Designing a minibinder for a DUF4143 domain-containing protein from Clostridia

Target sequence: MNATQAEMKVLIAAISALRTPAIPGEYDIHQQIALALQQAQVDFTHEYRLGPRRRIDFRAGRIGIEVKKGRPVTSQLLTQLRKYLESEDLDGMIVVTQRAVNLPATIYGKPVYLLSLNRLWGVALP

Starting binder sequence: GRIVRDADTGATLERRGNEYYFYAPEYNNNPEPLRITAPKGMSDEELLEAVADYLDPEDYRVFKRLFRRLQAQ

Predicted complex (target, then binder):
Amino acid sequence: MNATQAEMKVLIAAISALRTPAIPGEYDIHQQIALALQQAQVDFTHEYRLGPRRRIDFRAGRIGIEVKKGRPVTSQLLTQLRKYLESEDLDGMIVVTQRAVNLPATIYGKPVYLLSLNRLWGVALP
Amino acid sequence: GRIVRDADTGATLERRGNEYYFYAPEYNNNPEPLRITAPKGMSDEELLEAVADYLDPEDYRVFKRLFRRLQAQ
């Protein structure tokens, strides 16, 4: 397992410890990810600047973390991820979404991992 | 429990009581099934209507196909 895979595994484990919100609609996923990283003793930057008009939600080590709310259009998401992964500051990415979307396993040879909150928490039908 | 598999996509749907486990293998970095819990007394049609909000259209078409087969057994 290479260093990038090891870094991603730690981050995926930390974010996967998130618990379903007690109060729907008031859940701040960015705040919860920050707390999870802090509890795992991971150093990170929230709102990390990759360039003049490029800011990723989190950078921890050399891994970017991007949160997409709602139902992202896959092609627009891929365009954004490519722009992020052009940066020499990132060796891989974790994308956190509500529902799963089909993303390639790598972009520019850099690993991409999708973490779906629906798959993490399950879905309780109303 | 009962399980059905979609030959075209490889997706599966398994029922364990009021829980349904939907596995769509085309997600290369998400091998875990989607666990769906239905409230007691929900009809099949109510379930299909509610699930639509949680799946993209392609997954929903596969889910609906599998669900109908599963419930027809």

The site lies mainly near the end of the target chain: a strand from Val112 to Ser116, a short helix from Asn118 to Trp121 and a tail from Gly122 to Pro126, together with Arg71 and the loop from Arg99 to Ala105. In the starting binder, the loop around residues 27 to 32 meets the target's strand and helix, the fourth strand pairs with the tail, and the first helix lies against target Leu125.

All structures and binding effects here are computed, and none has been measured. Each mutant is made from, and compared with, the best design so far, called the reference. Edits always refer to the binder.

1. What does N29E/D53A do, given that Asn29 hydrogen-bonds to the backbone of target Val112 and rests on Tyr113, while the Asp53 backbone bonds to target Arg71? The pair is predicted to be very harmful. No reliable binding mode emerges, so neither the charge added at 29 nor the one removed at 53 can be singled out.

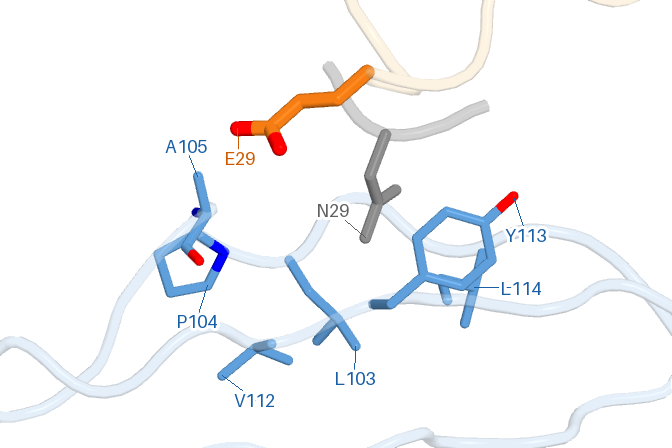
N29E is overlaid on the reference pose near target Val112, Tyr113 and Leu114, with the old side chain gray, the new one orange and target residues blue. Here and below, any dashes link polar atoms that lie close in one sampled model; only those that persist from model to model count as bonds in the text.

2. Binder Leu34 lies against target Asn118 and Arg119, and binder Leu55 grazes target Arg99. How does L34Q/L55K fare? It is expected to reduce affinity sharply, and the binder's placement becomes uncertain. Making two leucines polar may cost nonpolar packing, at the interface or within the binder.

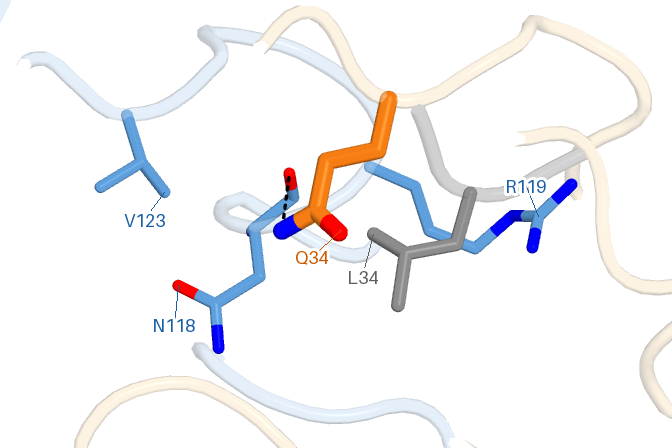
L34Q is shown with target Asn118, Arg119 and Val123.

3. Binder Arg35 bonds to the backbone of target Trp121 and touches Gly122, while the main chains of binder residues 35 and 37 pair with the target's tail. What follows from R35L/T37W? A large loss of affinity is predicted, with no dependable complex. Leucine cannot make arginine's side-chain hydrogen bond, and tryptophan may crowd the paired strands.

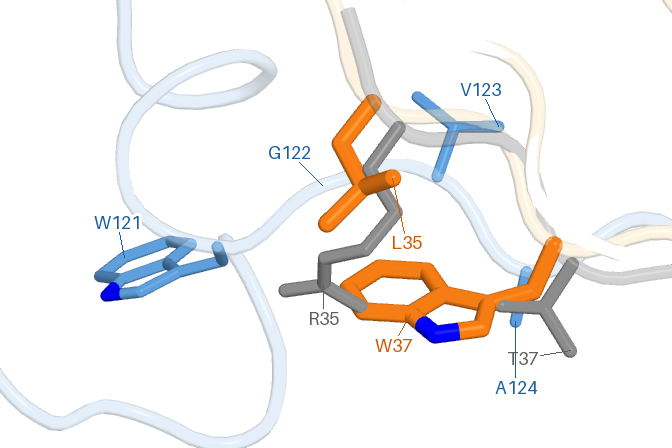
R35L/T37W is shown beside target Trp121 through Ala124.

4. What happens with Y27I/N30D, where Tyr27 contacts target Ala100 and Arg119, and binder Asn30 touches the same arginine? This mutant is predicted to be strongly harmful and has no well-defined bound position. An acid near an arginine can look attractive, but any such attraction seems insufficient here.

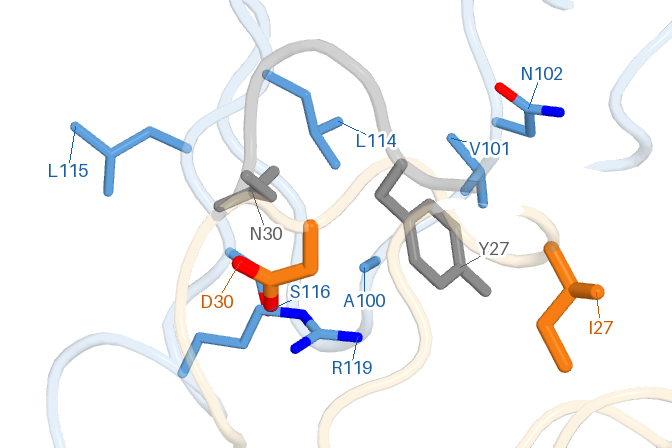
Y27I/N30D is overlaid on the reference pose near target Ala100, Leu114 and Arg119.

5. Binder Asn30 sits against target Arg119, and binder Thr37 pairs through its backbone with target Val123 and Leu125. What is the effect of N30E/T37E? The edits are expected to reduce affinity greatly. The model leaves the new contacts unresolved, though losing either a compact loop residue or a strand-favoring threonine could unsettle the backbone.

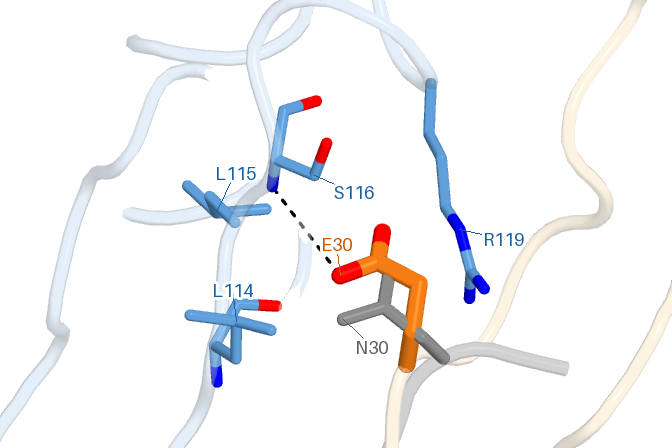
N30E is shown with target Leu114, Leu115, Ser116 and Arg119.

6. How does P33I turn out, when this loop proline only brushes target Arg119? It is predicted to be very harmful, leaving no trustworthy arrangement of the two chains. Proline restricts the backbone, so its likely job is to shape the approach to the binder's fourth strand.

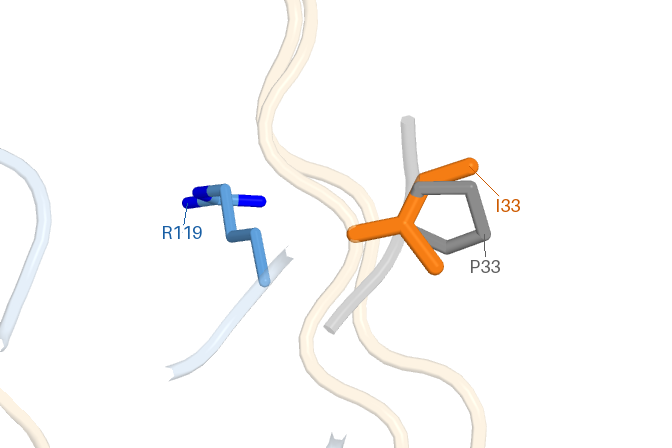
P33I is overlaid on the reference pose beside target Arg119.

7. P33F/R35K replaces that proline and the arginine that bonds to the backbone of target Trp121. What is the result? Affinity is expected to fall steeply, and the binder cannot be placed with confidence. Losing proline may be enough, as mutant 6 suggests, so whether lysine can stand in for arginine remains open.

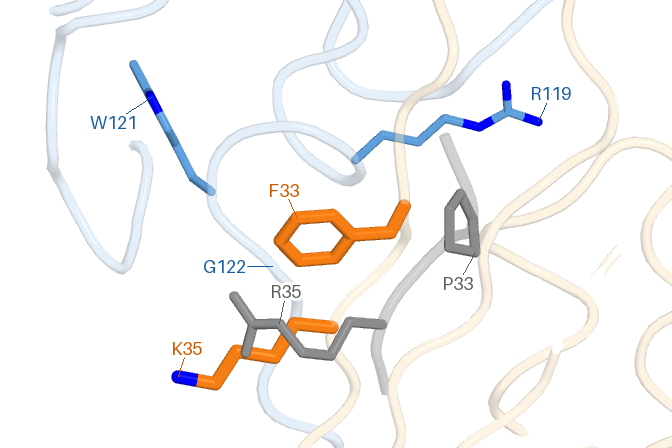
P33F/R35K is shown with target Arg119, Trp121 and Gly122.

8. What comes of N29G, which removes the side chain that bonds to target Val112 and leans on Tyr113? The edit is predicted to be helpful, and this mutant becomes the reference. Gly29 only skims target Tyr113 and Leu114, but its neighbors gain hydrogen bonds: the binder Asn28 backbone to that of target Leu114, and the binder Asn30 backbone to target Tyr113. Removing asparagine probably lets the loop settle against the target strand.

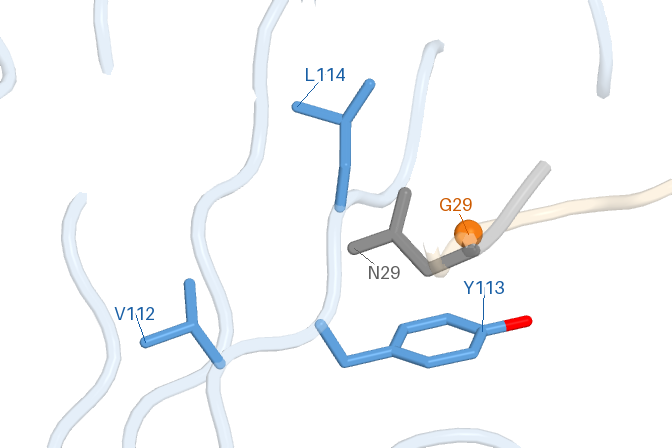
N29G is shown with target Val112, Tyr113 and Leu114.

9. In the binder's first helix, Val51 contacts target Leu125 and Asp53 now lightly touches target Arg71. What does V51M/D53W do? It is predicted to be severely harmful, with no credible docking. Both replacements are larger and may disturb how the helix packs, but their effects cannot be separated.

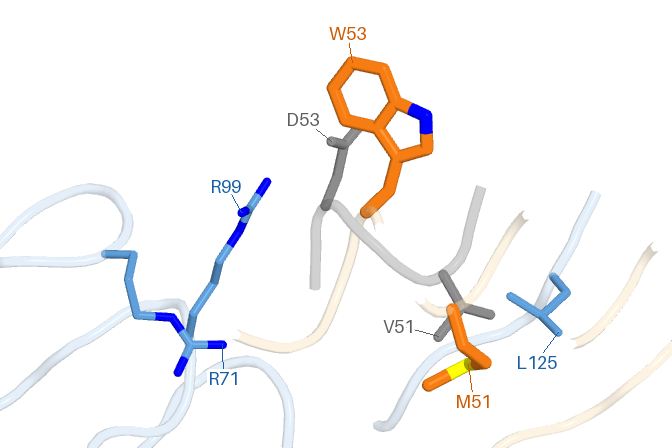
V51M/D53W is shown with target Arg71, Arg99 and Leu125.

10. Neither Tyr23, in the binder's third strand, nor Gly41, in a loop, keeps steady contact with the target. How does Y23D/G41D fare? It is expected to enhance affinity, and both edits pass into the reference. Asp23 forms a salt bridge with target Arg119, while Asp41 makes no lasting contact. The charge pairing is a plausible reason, although neither edit is tested alone.

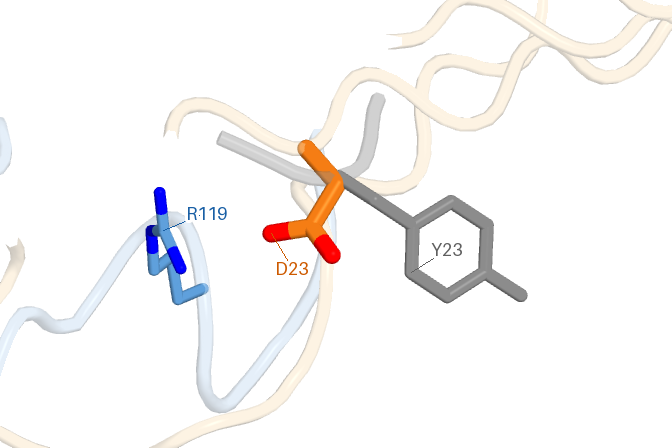
Y23D is shown with target Arg119.

11. What about G29M/A38I, where Gly29 grazes target Tyr113 and Leu114, and binder Ala38, just past the fourth strand, grazes target Leu125? The pair is predicted to be helpful and is carried forward. Met29 nestles against target Ala100, Leu114 and Arg119, with a backbone bond to Tyr113, and Ile38 meets target Leu125. Binder Glu26 gains contact with target Asn102, and binder Asn28 bonds to the backbones of target Leu103 and Pro104. The Asp23 salt bridge disappears, as do binder Tyr27's contacts with target Ala100 and Leu114. Added nonpolar packing and a reseated loop presumably outweigh these losses.

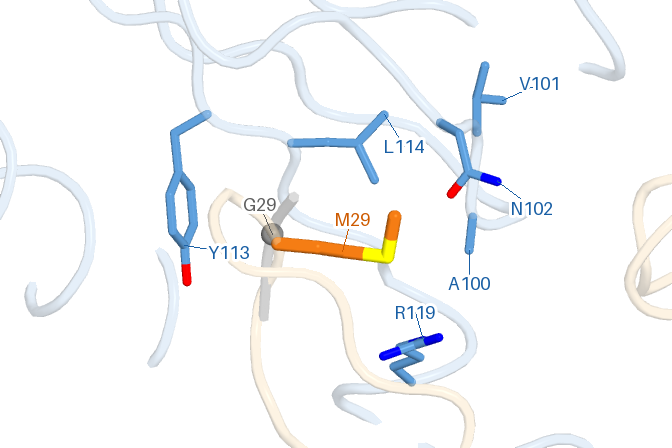
G29M is shown with target Ala100, Tyr113, Leu114 and Arg119.

12. Binder Arg35 engages target Trp121 through Val123, and Tyr54, on the binder's first helix, covers target Val123 and Leu125. What follows from R35T/Y54D? It is expected to reduce affinity heavily, and no convincing complex forms. Threonine probably cannot reach as arginine does, while aspartate would put a charge beside two hydrophobic side chains.

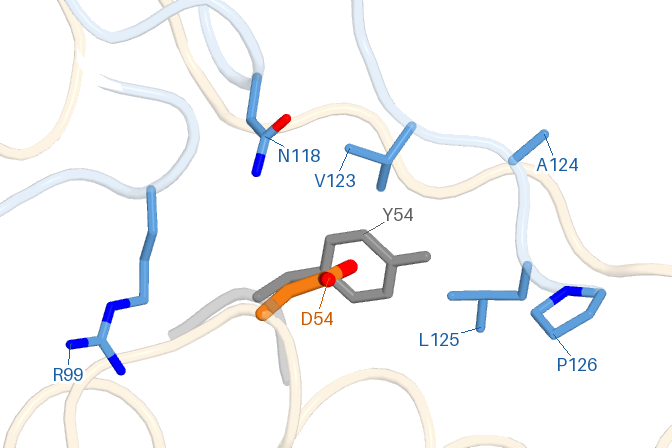
Y54D is overlaid on the reference pose near target Arg99, Val123 and Leu125.

13. With binder Met29 lying among target Ala100, Leu114 and Arg119, what does M29R do? The prediction is that it is very harmful. Arg29 keeps the backbone bond to target Tyr113 and rests on that residue, abandoning methionine's packing partners. Binder Glu26, Asn30 and Glu32 also lose contacts, although Leu34 and Asp53 gain some. A positive side chain likely suits this largely nonpolar patch poorly, especially beside target Arg119.

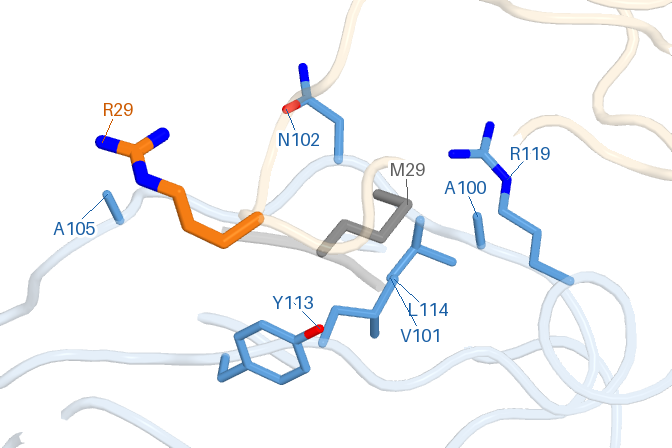
M29R is shown with target Ala100, Tyr113, Leu114 and Arg119.

14. Binder Val51 sits against target Leu125. What is the effect of V51I? It is predicted to be harmless but no real gain, so the reference keeps valine. Ile51 touches target Leu125 only lightly, and binder Asn30 picks up contact with target Arg119. A similar branched, nonpolar side chain appears to be tolerated here.

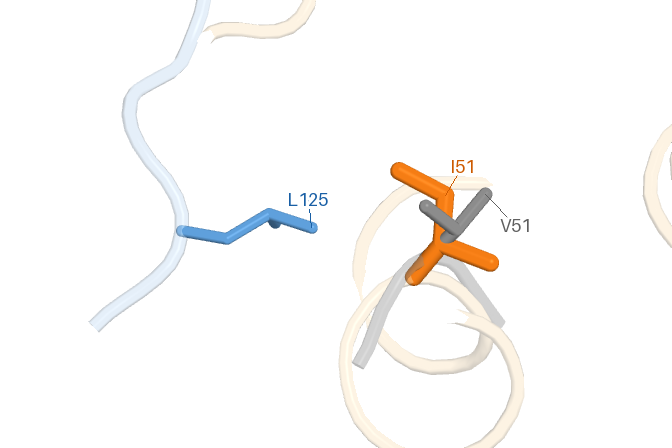
V51I is shown with target Leu125.

15. Binder Asn28 bonds to the backbones of target Leu103, Pro104, Val112 and Leu114 and touches Ala105, while binder Met42 contacts target Leu125. How does N28T/M42Q turn out? It is expected to reduce affinity drastically, leaving the bound arrangement in doubt. Threonine may fail to reproduce asparagine's hydrogen bonds, and glutamine may weaken the nonpolar cover on target Leu125.

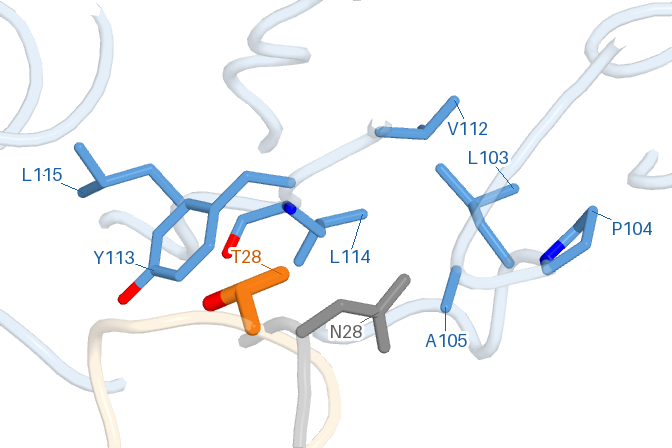
N28T is overlaid on the reference pose near target Leu103, Pro104, Val112 and Leu114.

16. What happens with N30R/E32H, when Asn30 bonds to target Tyr113, Leu114, Ser116 and Arg119 and touches Leu115, and binder Glu32 lies against target Arg119? This mutant is predicted to be highly harmful, with no settled binding mode. Arginine may be too bulky for position 30, and both edits make the loop less negative beside a positive target residue.

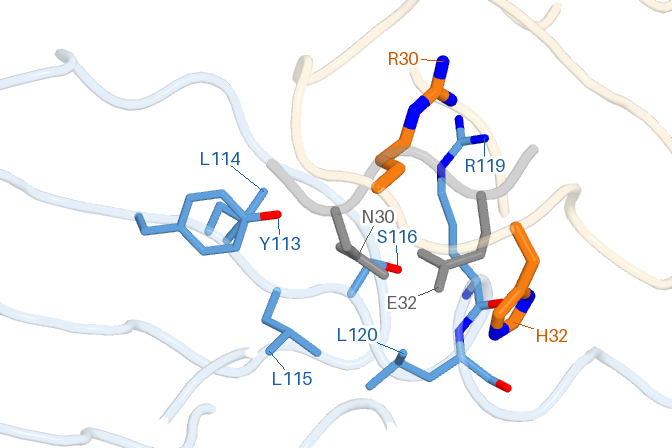
N30R/E32H is shown with target Tyr113 through Ser116 and Arg119.

17. What does R35E do by itself, replacing the side chain that bonds to the backbone of target Trp121 and rests on Gly122? It is expected to reduce affinity by a wide margin. Glu35 retains the main-chain pairing with target Val123 but loses both other contacts. Arginine can donate a hydrogen bond to a backbone carbonyl and glutamate cannot, which probably accounts for much of the difference.

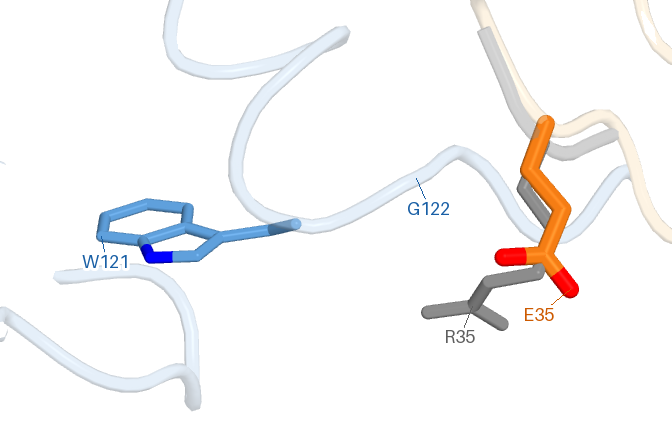
R35E is shown with target Trp121 and Gly122.

18. Binder Asn30 engages target Tyr113 through Ser116 and Arg119, and the binder Leu55 backbone bonds to target Arg99. How does N30S/L55F fare? The combination is predicted to be very harmful. Ser30 keeps backbone bonds to target Tyr113 and Arg119 but lets go of Leu114, Leu115 and Ser116, and Phe55 merely brushes target Arg99. Contacts also shift at binder Ala24, Glu32 and Leu34. Serine may be too short to hold the target strand, though phenylalanine could share the blame.

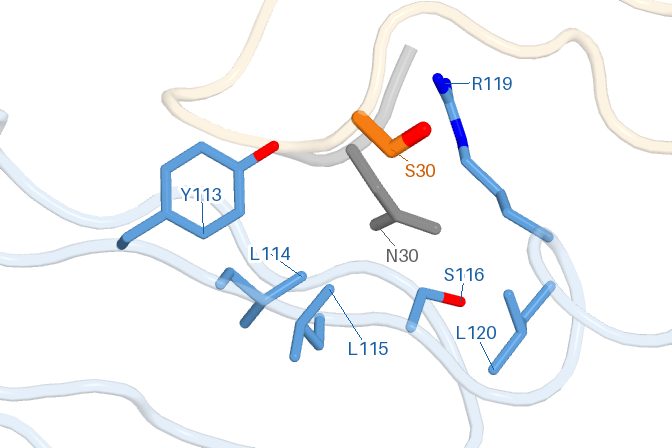
N30S is shown with target Tyr113 through Ser116 and Arg119.

19. M29N restores the starting residue where methionine contacts target Ala100, Leu114 and Arg119. What is the result? The edit is expected to reduce affinity greatly. Asn29 lies only against target Tyr113, and binder Asn30 loses its hold on target Tyr113, Leu114 and Leu115. As mutant 8 suggests, asparagine here seems to keep the neighboring backbone from seating on the target strand.

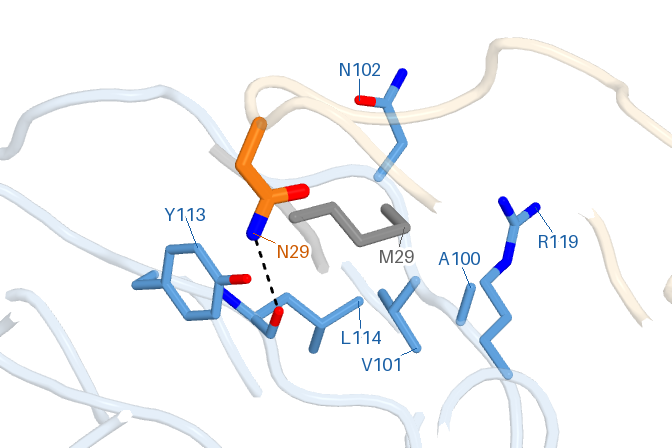
M29N is shown with target Ala100, Tyr113, Leu114 and Arg119.

The best design overall is mutant 11, which differs from the start by Y23D/N29M/A38I/G41D. It is predicted to bind far better than the starting binder, and its interface is modelled with confidence.

Final binder sequence: GRIVRDADTGATLERRGNEYYFDAPEYNMNPEPLRITIPKDMSDEELLEAVADYLDPEDYRVFKRLFRRLQAQ

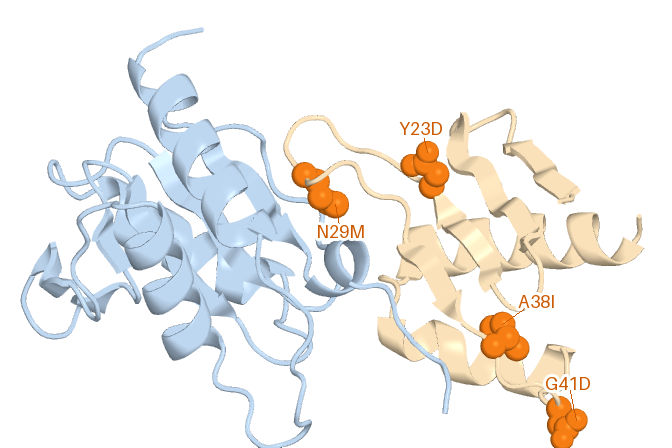
The whole final complex is shown with the target pale blue, the binder pale orange and side chains that differ from the start as orange spheres.

The predictions favor a binder that holds two neighboring parts of this target. Along the target strand, they favor asparagine at binder positions 28 and 30, where compact amides bond to the target backbone, although replacements there come only in paired edits. Between them, position 29 does best with a flexible nonpolar side chain, methionine, reaching target Ala100, Leu114 and Arg119. Arginine and asparagine are both strongly disfavored there.

Along the target's tail, the predictions favor backbone pairing through binder residues 35 and 37, with Pro33 leading into the strand and Arg35 bonding to the backbone of target Trp121. Binder Ile36, Ile38, Pro39, Met42, Ala50, Val51 and Tyr54 form a largely hydrophobic cover around target Leu125, and isoleucine is tolerated at 51. The aspartates at binder positions 23 and 41 are predicted to help as a pair, but neither has a steady target contact in the final complex.

The predictions argue against replacing Pro33 or putting an acid at binder position 35. With less certainty, since the evidence comes from paired edits, they also argue against polar replacements around target Leu125 and against assuming that any acid placed near target Arg119 will help.